The surface this nanobody covers is a groove between a strand and a helix, together with the loops around it, on a PDZ domain from mouse PDZ domain containing protein 1. PDZ domains typically use this groove to hold the tail of a partner protein.

Target sequence: GSSGSSGRVVVIKKGSNGYGFYLRAGPEQKGQIIKDIEPGSPAEAAGLKNNDLVVAVNGKSVEALDHDGVVEMIRKGGDQTTLLVLDKEAESIYSLSGPSSG

Starting nanobody: QVQLVESGGGVVQPGRSLRLSCAASGSTISNYFMGWYRQAPGKQRELVASISSSGRTINYADSVKGRFTISRDNSKNTMYLQMNSLKPEDTAVYYCYAYLVPPPTRLPFKFPEYWGQGTQVTVSS

Modelled complex:
Amino acid sequence: GSSGSSGRVVVIKKGSNGYGFYLRAGPEQKGQIIKDIEPGSPAEAAGLKNNDLVVAVNGKSVEALDHDGVVEMIRKGGDQTTLLVLDKEAESIYSLSGPSSG
Amino acid sequence: QVQLVESGGGVVQPGRSLRLSCAASGSTISNYFMGWYRQAPGKQRELVASISSSGRTINYADSVKGRFTISRDNSKNTMYLQMNSLKPEDTAVYYCYAYLVPPPTRLPFKFPEYWGQGTQVTVSS
């Protein structure tokens, strides 16, 4: 949709070279952000996009978890991971609004 | 670079408790993901519990949920496993482990894993 952000469920099966994305801690240590999606990778094919915010892994909320905690949640899922993500539009709007105290 | 030493194992009767400690040296544990694995004779090593560097992400194997509690005290450079209501099935060598997960992290990832030498827990009547 063109207004408001929407969550997406992305199911990614690991390829011979992994999933093909990076995970970075978000601003103010809030959430984990998808980065550097590799062209031709399972992550790209499944519709994952750079700057997606990861809100759940395999049906469990990860919004309150730290970086290494979320990485482990993905790792322990084996050869497949199911991510609930918020798109770039929501993250971009939040980033532009970020310095509310300033 | 981090070195891990387990302690607190022993022989106990079913229903009793033990507390394992994993003391670290050579590096502070404040930036490490840590956990406990166990291995019974003739079986594959299995995850028991894990805890993230801040303590915010904690996982348990189904077989120990409600009985075991993992914790860490970064100021003492030590991780703990409180094991209550022990059963004969808990008999194993318990190993602590640690690894660093720096952001950004490529998935899947491999990091140097550090392991202790293990401590024996025996639960017998």

All structures and binding effects here are computed, not observed. Residues are numbered sequentially along each chain, without an antibody numbering scheme, and mutations are always in the binder. At the outset, the binder's CDR3 runs along the groove, while CDR1 and CDR2 meet the helix and the target's D66 just before it. The starting nanobody is the first lead.

Is L107E harmful or helpful? Very harmful, the prediction says. In CDR3, L107 forms backbone hydrogen bonds with the target's Y19 and F21 and rests its side chain against F21, L23 and I74. With glutamate, no reliable binding pose emerges, probably because burying a charge in this hydrophobic pocket is costly. Leucine stays.

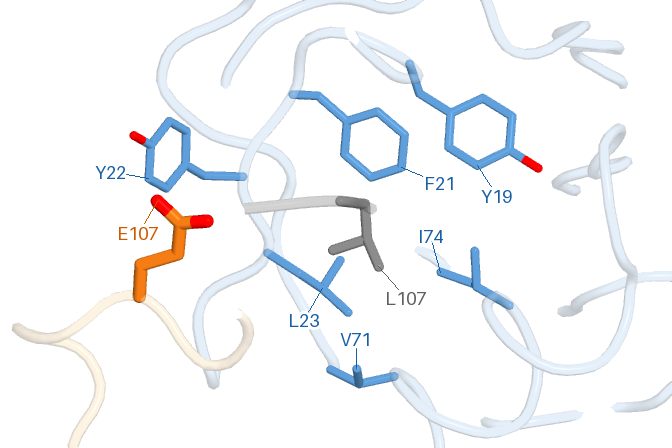
L107E overlaid on the earlier pose near target F21, L23 and I74, with the old side chain gray, the new one orange and target residues blue. Each close-up shows one of several predicted models, with close polar atoms joined by dashes; the text follows the consensus of the predictions, so the two can differ.

Would T57Y strengthen how the binder grips the target? Yes, it is predicted to. Threonine at this CDR2 position hydrogen-bonds to the target's D66 and touches G69. Tyrosine gives up that bond but spreads over L65, G69, E72 and M73. Glycine leaves room on a helix face, and a broad ring seems to use it well. This variant becomes the current lead.

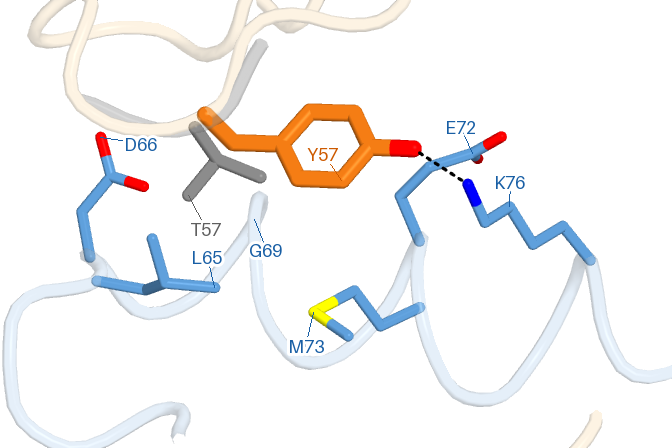
T57Y with target L65, D66, G69, E72 and M73.

Does F33Y compromise binding relative to the current lead? Yes, severely, as modelled. F33 in CDR1 lies against D68 and E72 of the target helix, and the tyrosine variant has no convincing pose. The added hydroxyl may lack room or a well-placed partner, though the contacts do not settle why. The lead keeps phenylalanine.

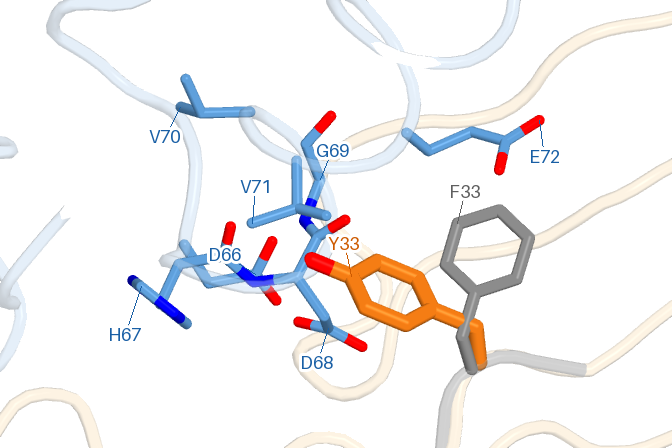
F33Y overlaid on the earlier pose beside target D68 and E72.

Is S53A combined with Y57F harmful or helpful? Much more harm than help is predicted. In CDR2, S53 bonds to the target's D68 through both backbone and side chain, whereas alanine keeps only the backbone bond. F57 retains target L65, E72 and M73 but loses G69. The binder also loses the S52 bond to D66 and the P108 contact with Y19. Removing hydroxyls plausibly loosens the hold on this acidic patch, but the pair cannot show which mutation costs more. Neither is kept.

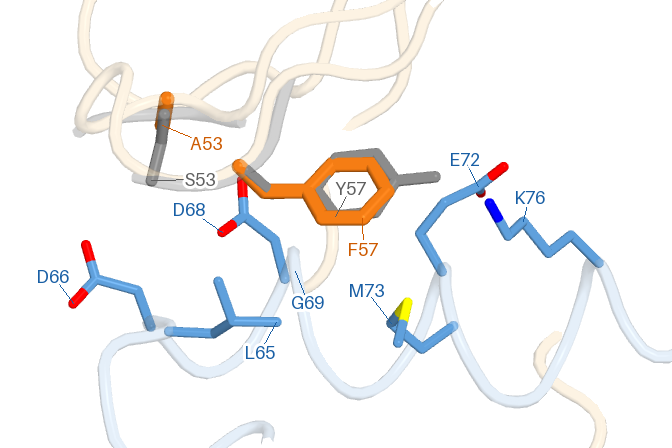
S53A and Y57F with target L65, D66, D68, G69, E72 and M73.

Would R106M strengthen the grip? No, the modelled grip is far weaker. R106 in CDR3 makes a salt bridge with the target's E38, bonds to the backbone of N17 and leans on Y22. Methionine could offer similar packing but neither polar interaction, which may be why the variant finds no dependable pose. Arginine remains.

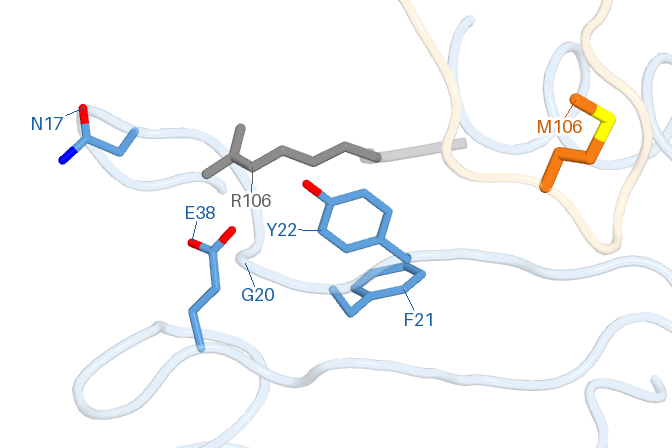
R106M overlaid on the earlier pose near target N17, Y22 and E38.

Does P103M compromise binding? No, it is a predicted improvement. P103 in CDR3 touches the target's A25 and H67, and methionine keeps both while reaching R24. Nearby, the binder's P102 gains a backbone hydrogen bond to H67, and P104 gains contact with Y22. A longer side chain and freer backbone may help the loop settle against the strand. M103 joins the lead.

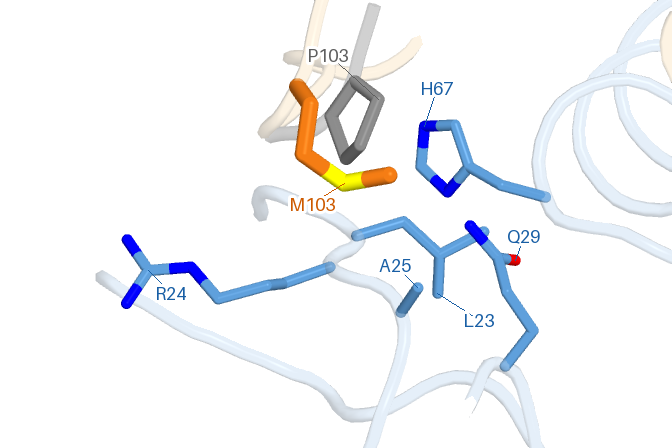
P103M with target R24, A25 and H67.

Is Y32E harmful or helpful? Strongly harmful, by prediction. Y32 in CDR1 only grazes the target's D68, yet the glutamate variant cannot be placed with confidence. So slight a contact does not explain the loss. Repulsion from the acidic helix or a change in CDR1's shape could be responsible. Tyrosine is retained.

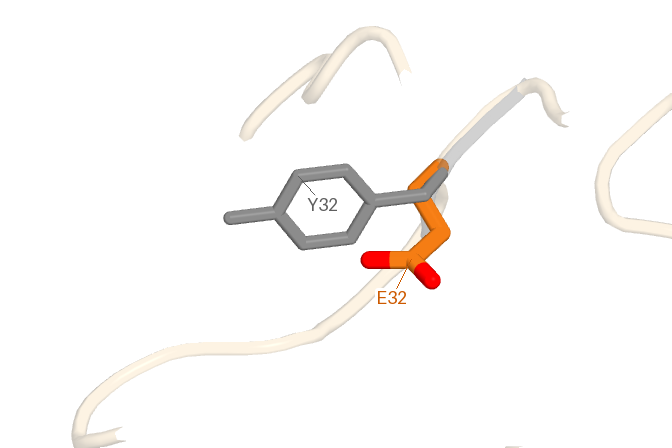
Y32E overlaid on the earlier pose, with no target residue close enough to draw.

Would M103D strengthen the grip? No, it is expected to weaken it greatly. M103 lies against target R24, A25 and H67, and aspartate leaves no trustworthy pose, despite the nearby arginine. Since proline and methionine both fit, the site seems to prefer nonpolar packing to a short, charged side chain. Methionine stays.

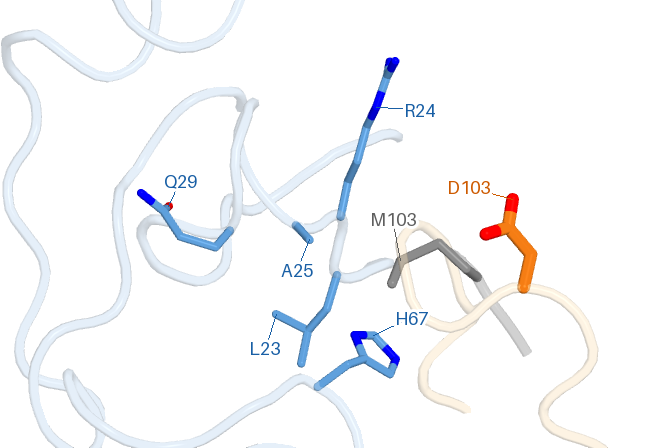
M103D with target R24, A25 and H67.

Does T105N with F111E compromise binding? Yes, the computed loss is large. Within CDR3, T105 pairs its backbone with the target's L23, bonds to H67 and touches V71, while F111 rests on R75. The double variant has no reliable pose. Losing threonine's compact fit or replacing a ring with a charge could each be to blame. Both mutations are dropped.

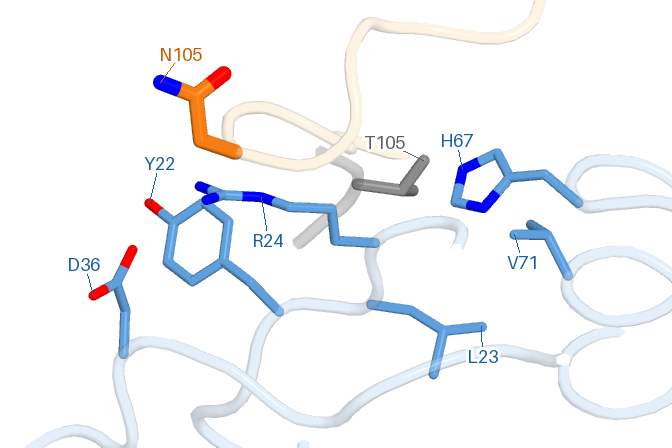
T105N overlaid on the earlier pose near target L23, H67 and V71.

Is V101M harmful or helpful? Very harmful, according to the modelling. V101 in CDR3 sits against D68 and V71 on the target helix, and methionine yields no convincing pose. Both side chains are hydrophobic, so shape is the likelier issue: this space may suit only a short one. Valine is kept.

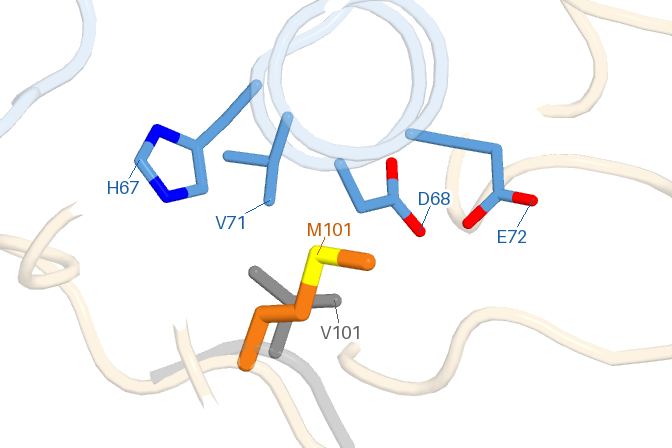
V101M with target H67, D68, V71 and E72.

Would Y57A with P102L strengthen the grip? No, predicted binding falls sharply. In the current lead, Y57 covers target L65, G69, E72 and M73 and also bonds to K76, whereas alanine just brushes D66 and G69. L102 loses proline's backbone bond to the target's H67. The binder's Y37 gains a bond to R75, but S54 and R56 lose contacts with D66, and V101 leaves V71. Lost ring packing and an altered CDR3 may both contribute, and the lead is unchanged.

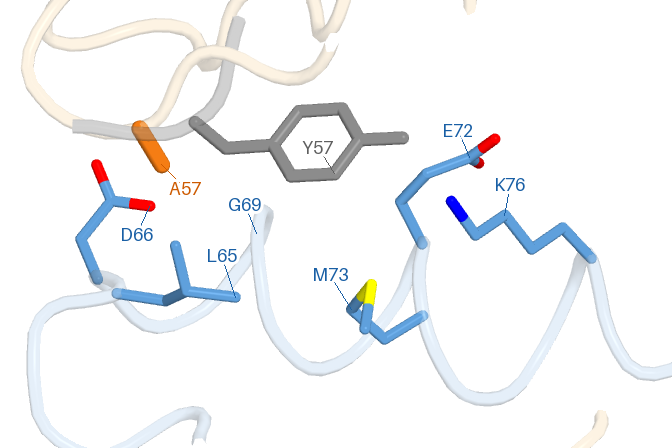
Y57A with target L65, D66, G69, E72, M73 and K76.

Does L107I compromise binding? No, the prediction improves. Isoleucine preserves the backbone bonds to the target's Y19 and F21 and the packing against F21 and L23, while trading I74 for Y19 and V71. Unlike glutamate, it keeps the pocket nonpolar, and its earlier branch point seems to fit better than leucine's. I107 is carried forward.

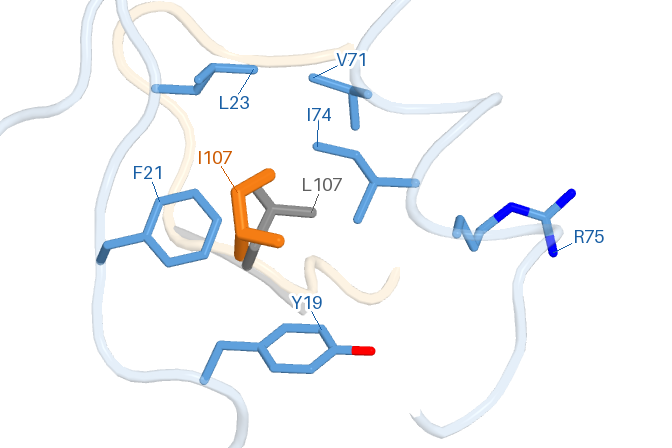
L107I with target Y19, F21, L23, V71 and I74.

Is the reversal Y57T harmful or helpful? Harmful, the calculation suggests. Threonine recovers its bond to the target's D66 and still touches G69, but gives up L65, E72, M73 and the bond to K76. Again, broad coverage appears to be worth more than the D66 bond. Tyrosine stays.

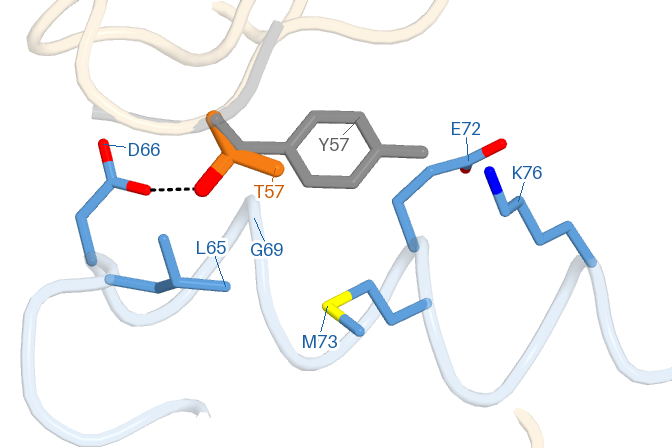
Y57T with target L65, D66, G69, E72, M73 and K76.

Would P102N strengthen the grip? No, it is predicted to weaken it. The backbone of P102 bonds to the target's H67, which asparagine scarcely reaches. Leucine lost the same bond, so proline's rigid ring may hold this CDR3 backbone in position. The lead keeps P102.

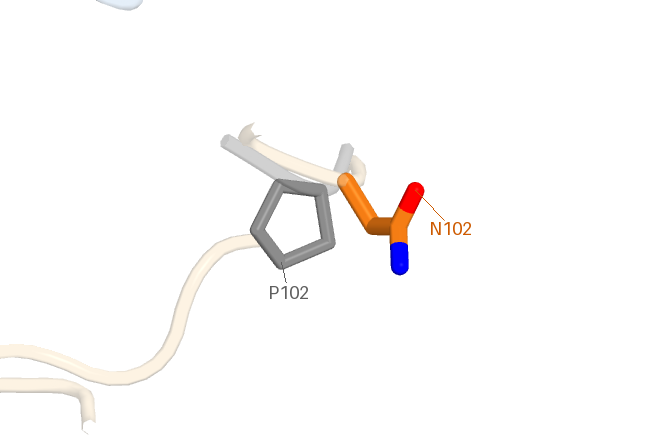
P102N, with no target residue close enough to draw.

Does F33G compromise binding? Yes, heavily, in the prediction. Glycine removes the ring that lies against target D68 and E72, and no dependable pose remains. Taken with F33Y, this suggests a site that needs filling but has little tolerance for additions to the ring. Phenylalanine remains.

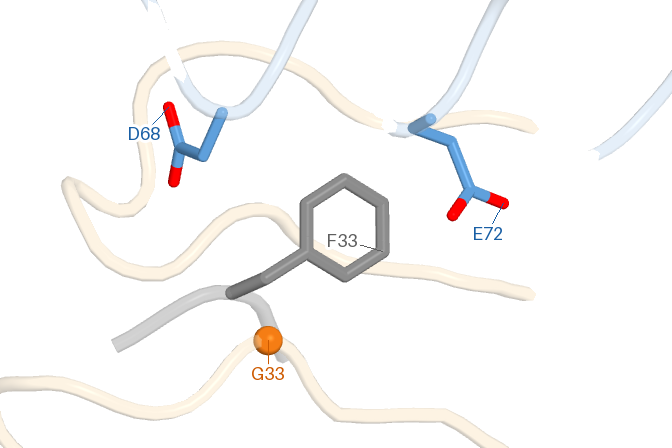
F33G with target D68 and E72.

Is Y57F alone harmful or helpful? Harmful, as computed. The ring loses target G69, E72 and M73 along with the K76 bond, and lies instead against A64, L65 and D66. The binder's S54 and R56 also lose contacts with D66. Tyrosine's hydroxyl may therefore help position the ring. The larger loss with S53A hints that the serine matters too, although that comparison used an earlier lead. Y57 is retained.

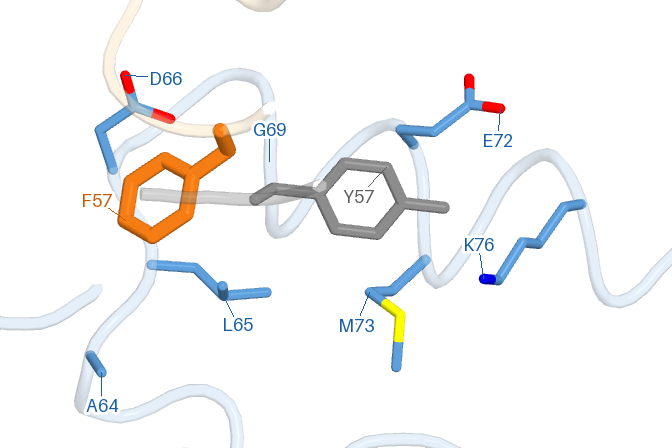
Y57F with target A64, L65, D66, G69, E72, M73 and K76.

Would P104Y with F109G strengthen the grip? Yes, stronger binding is predicted. Both mutations are in CDR3. Y104 keeps proline's contacts with target Y22 and R24, reaches K35 and bonds to D36, while position 109 has no lasting target contact before or after. The binder gains backbone bonds from F33 to D68 and from M103 to A25, although M103 loses R24 and T105 loses H67 and V71. Tyrosine's reach is a plausible cause, but glycine may also relax the loop, and neither is tested alone. Both are kept.

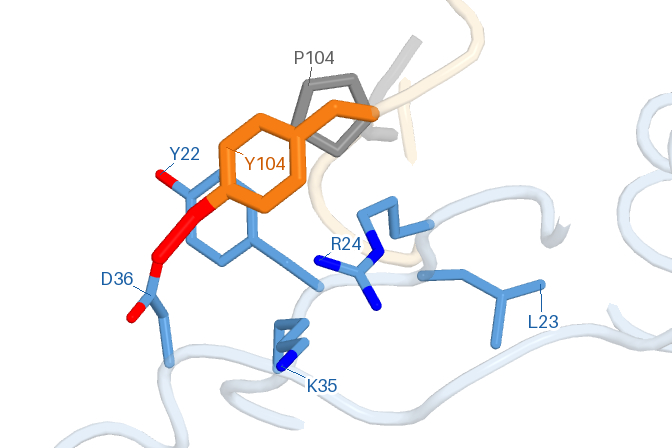
P104Y with target Y22, R24, K35 and D36.

The best design overall carries T57Y, P103M, P104Y, L107I and F109G. It has a confidently modelled interface and is predicted to bind far better than the starting nanobody.

Final nanobody: QVQLVESGGGVVQPGRSLRLSCAASGSTISNYFMGWYRQAPGKQRELVASISSSGRYINYADSVKGRFTISRDNSKNTMYLQMNSLKPEDTAVYYCYAYLVPMYTRIPGKFPEYWGQGTQVTVSS

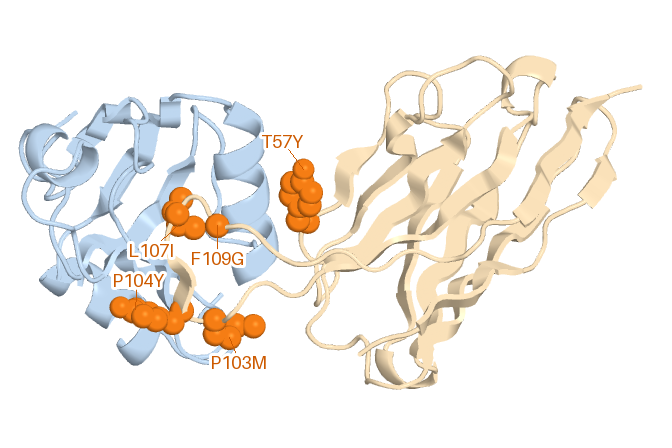
The final complex, with the target pale blue, the binder pale orange and side chains that differ from the start as orange spheres.

For this target, the predictions favor a CDR3 whose backbone pairs with target F21, L23 and A25 and places a branched hydrophobic side chain in the pocket, with isoleucine the best tried at 107. Around it they favor compact V101, rigid P102, nonpolar M103 and an arginine at 106 to meet the target's E38. Y104 and G109 are supported only as a pair. On the helix side, they favor phenylalanine at 33, tyrosine at 57, and CDR2 serines that bond to target D66 and D68. They argue against acidic residues at binder positions 32, 103 and 107, a longer side chain at 101, loss of the charge at 106, and assuming that phenylalanine and tyrosine are interchangeable.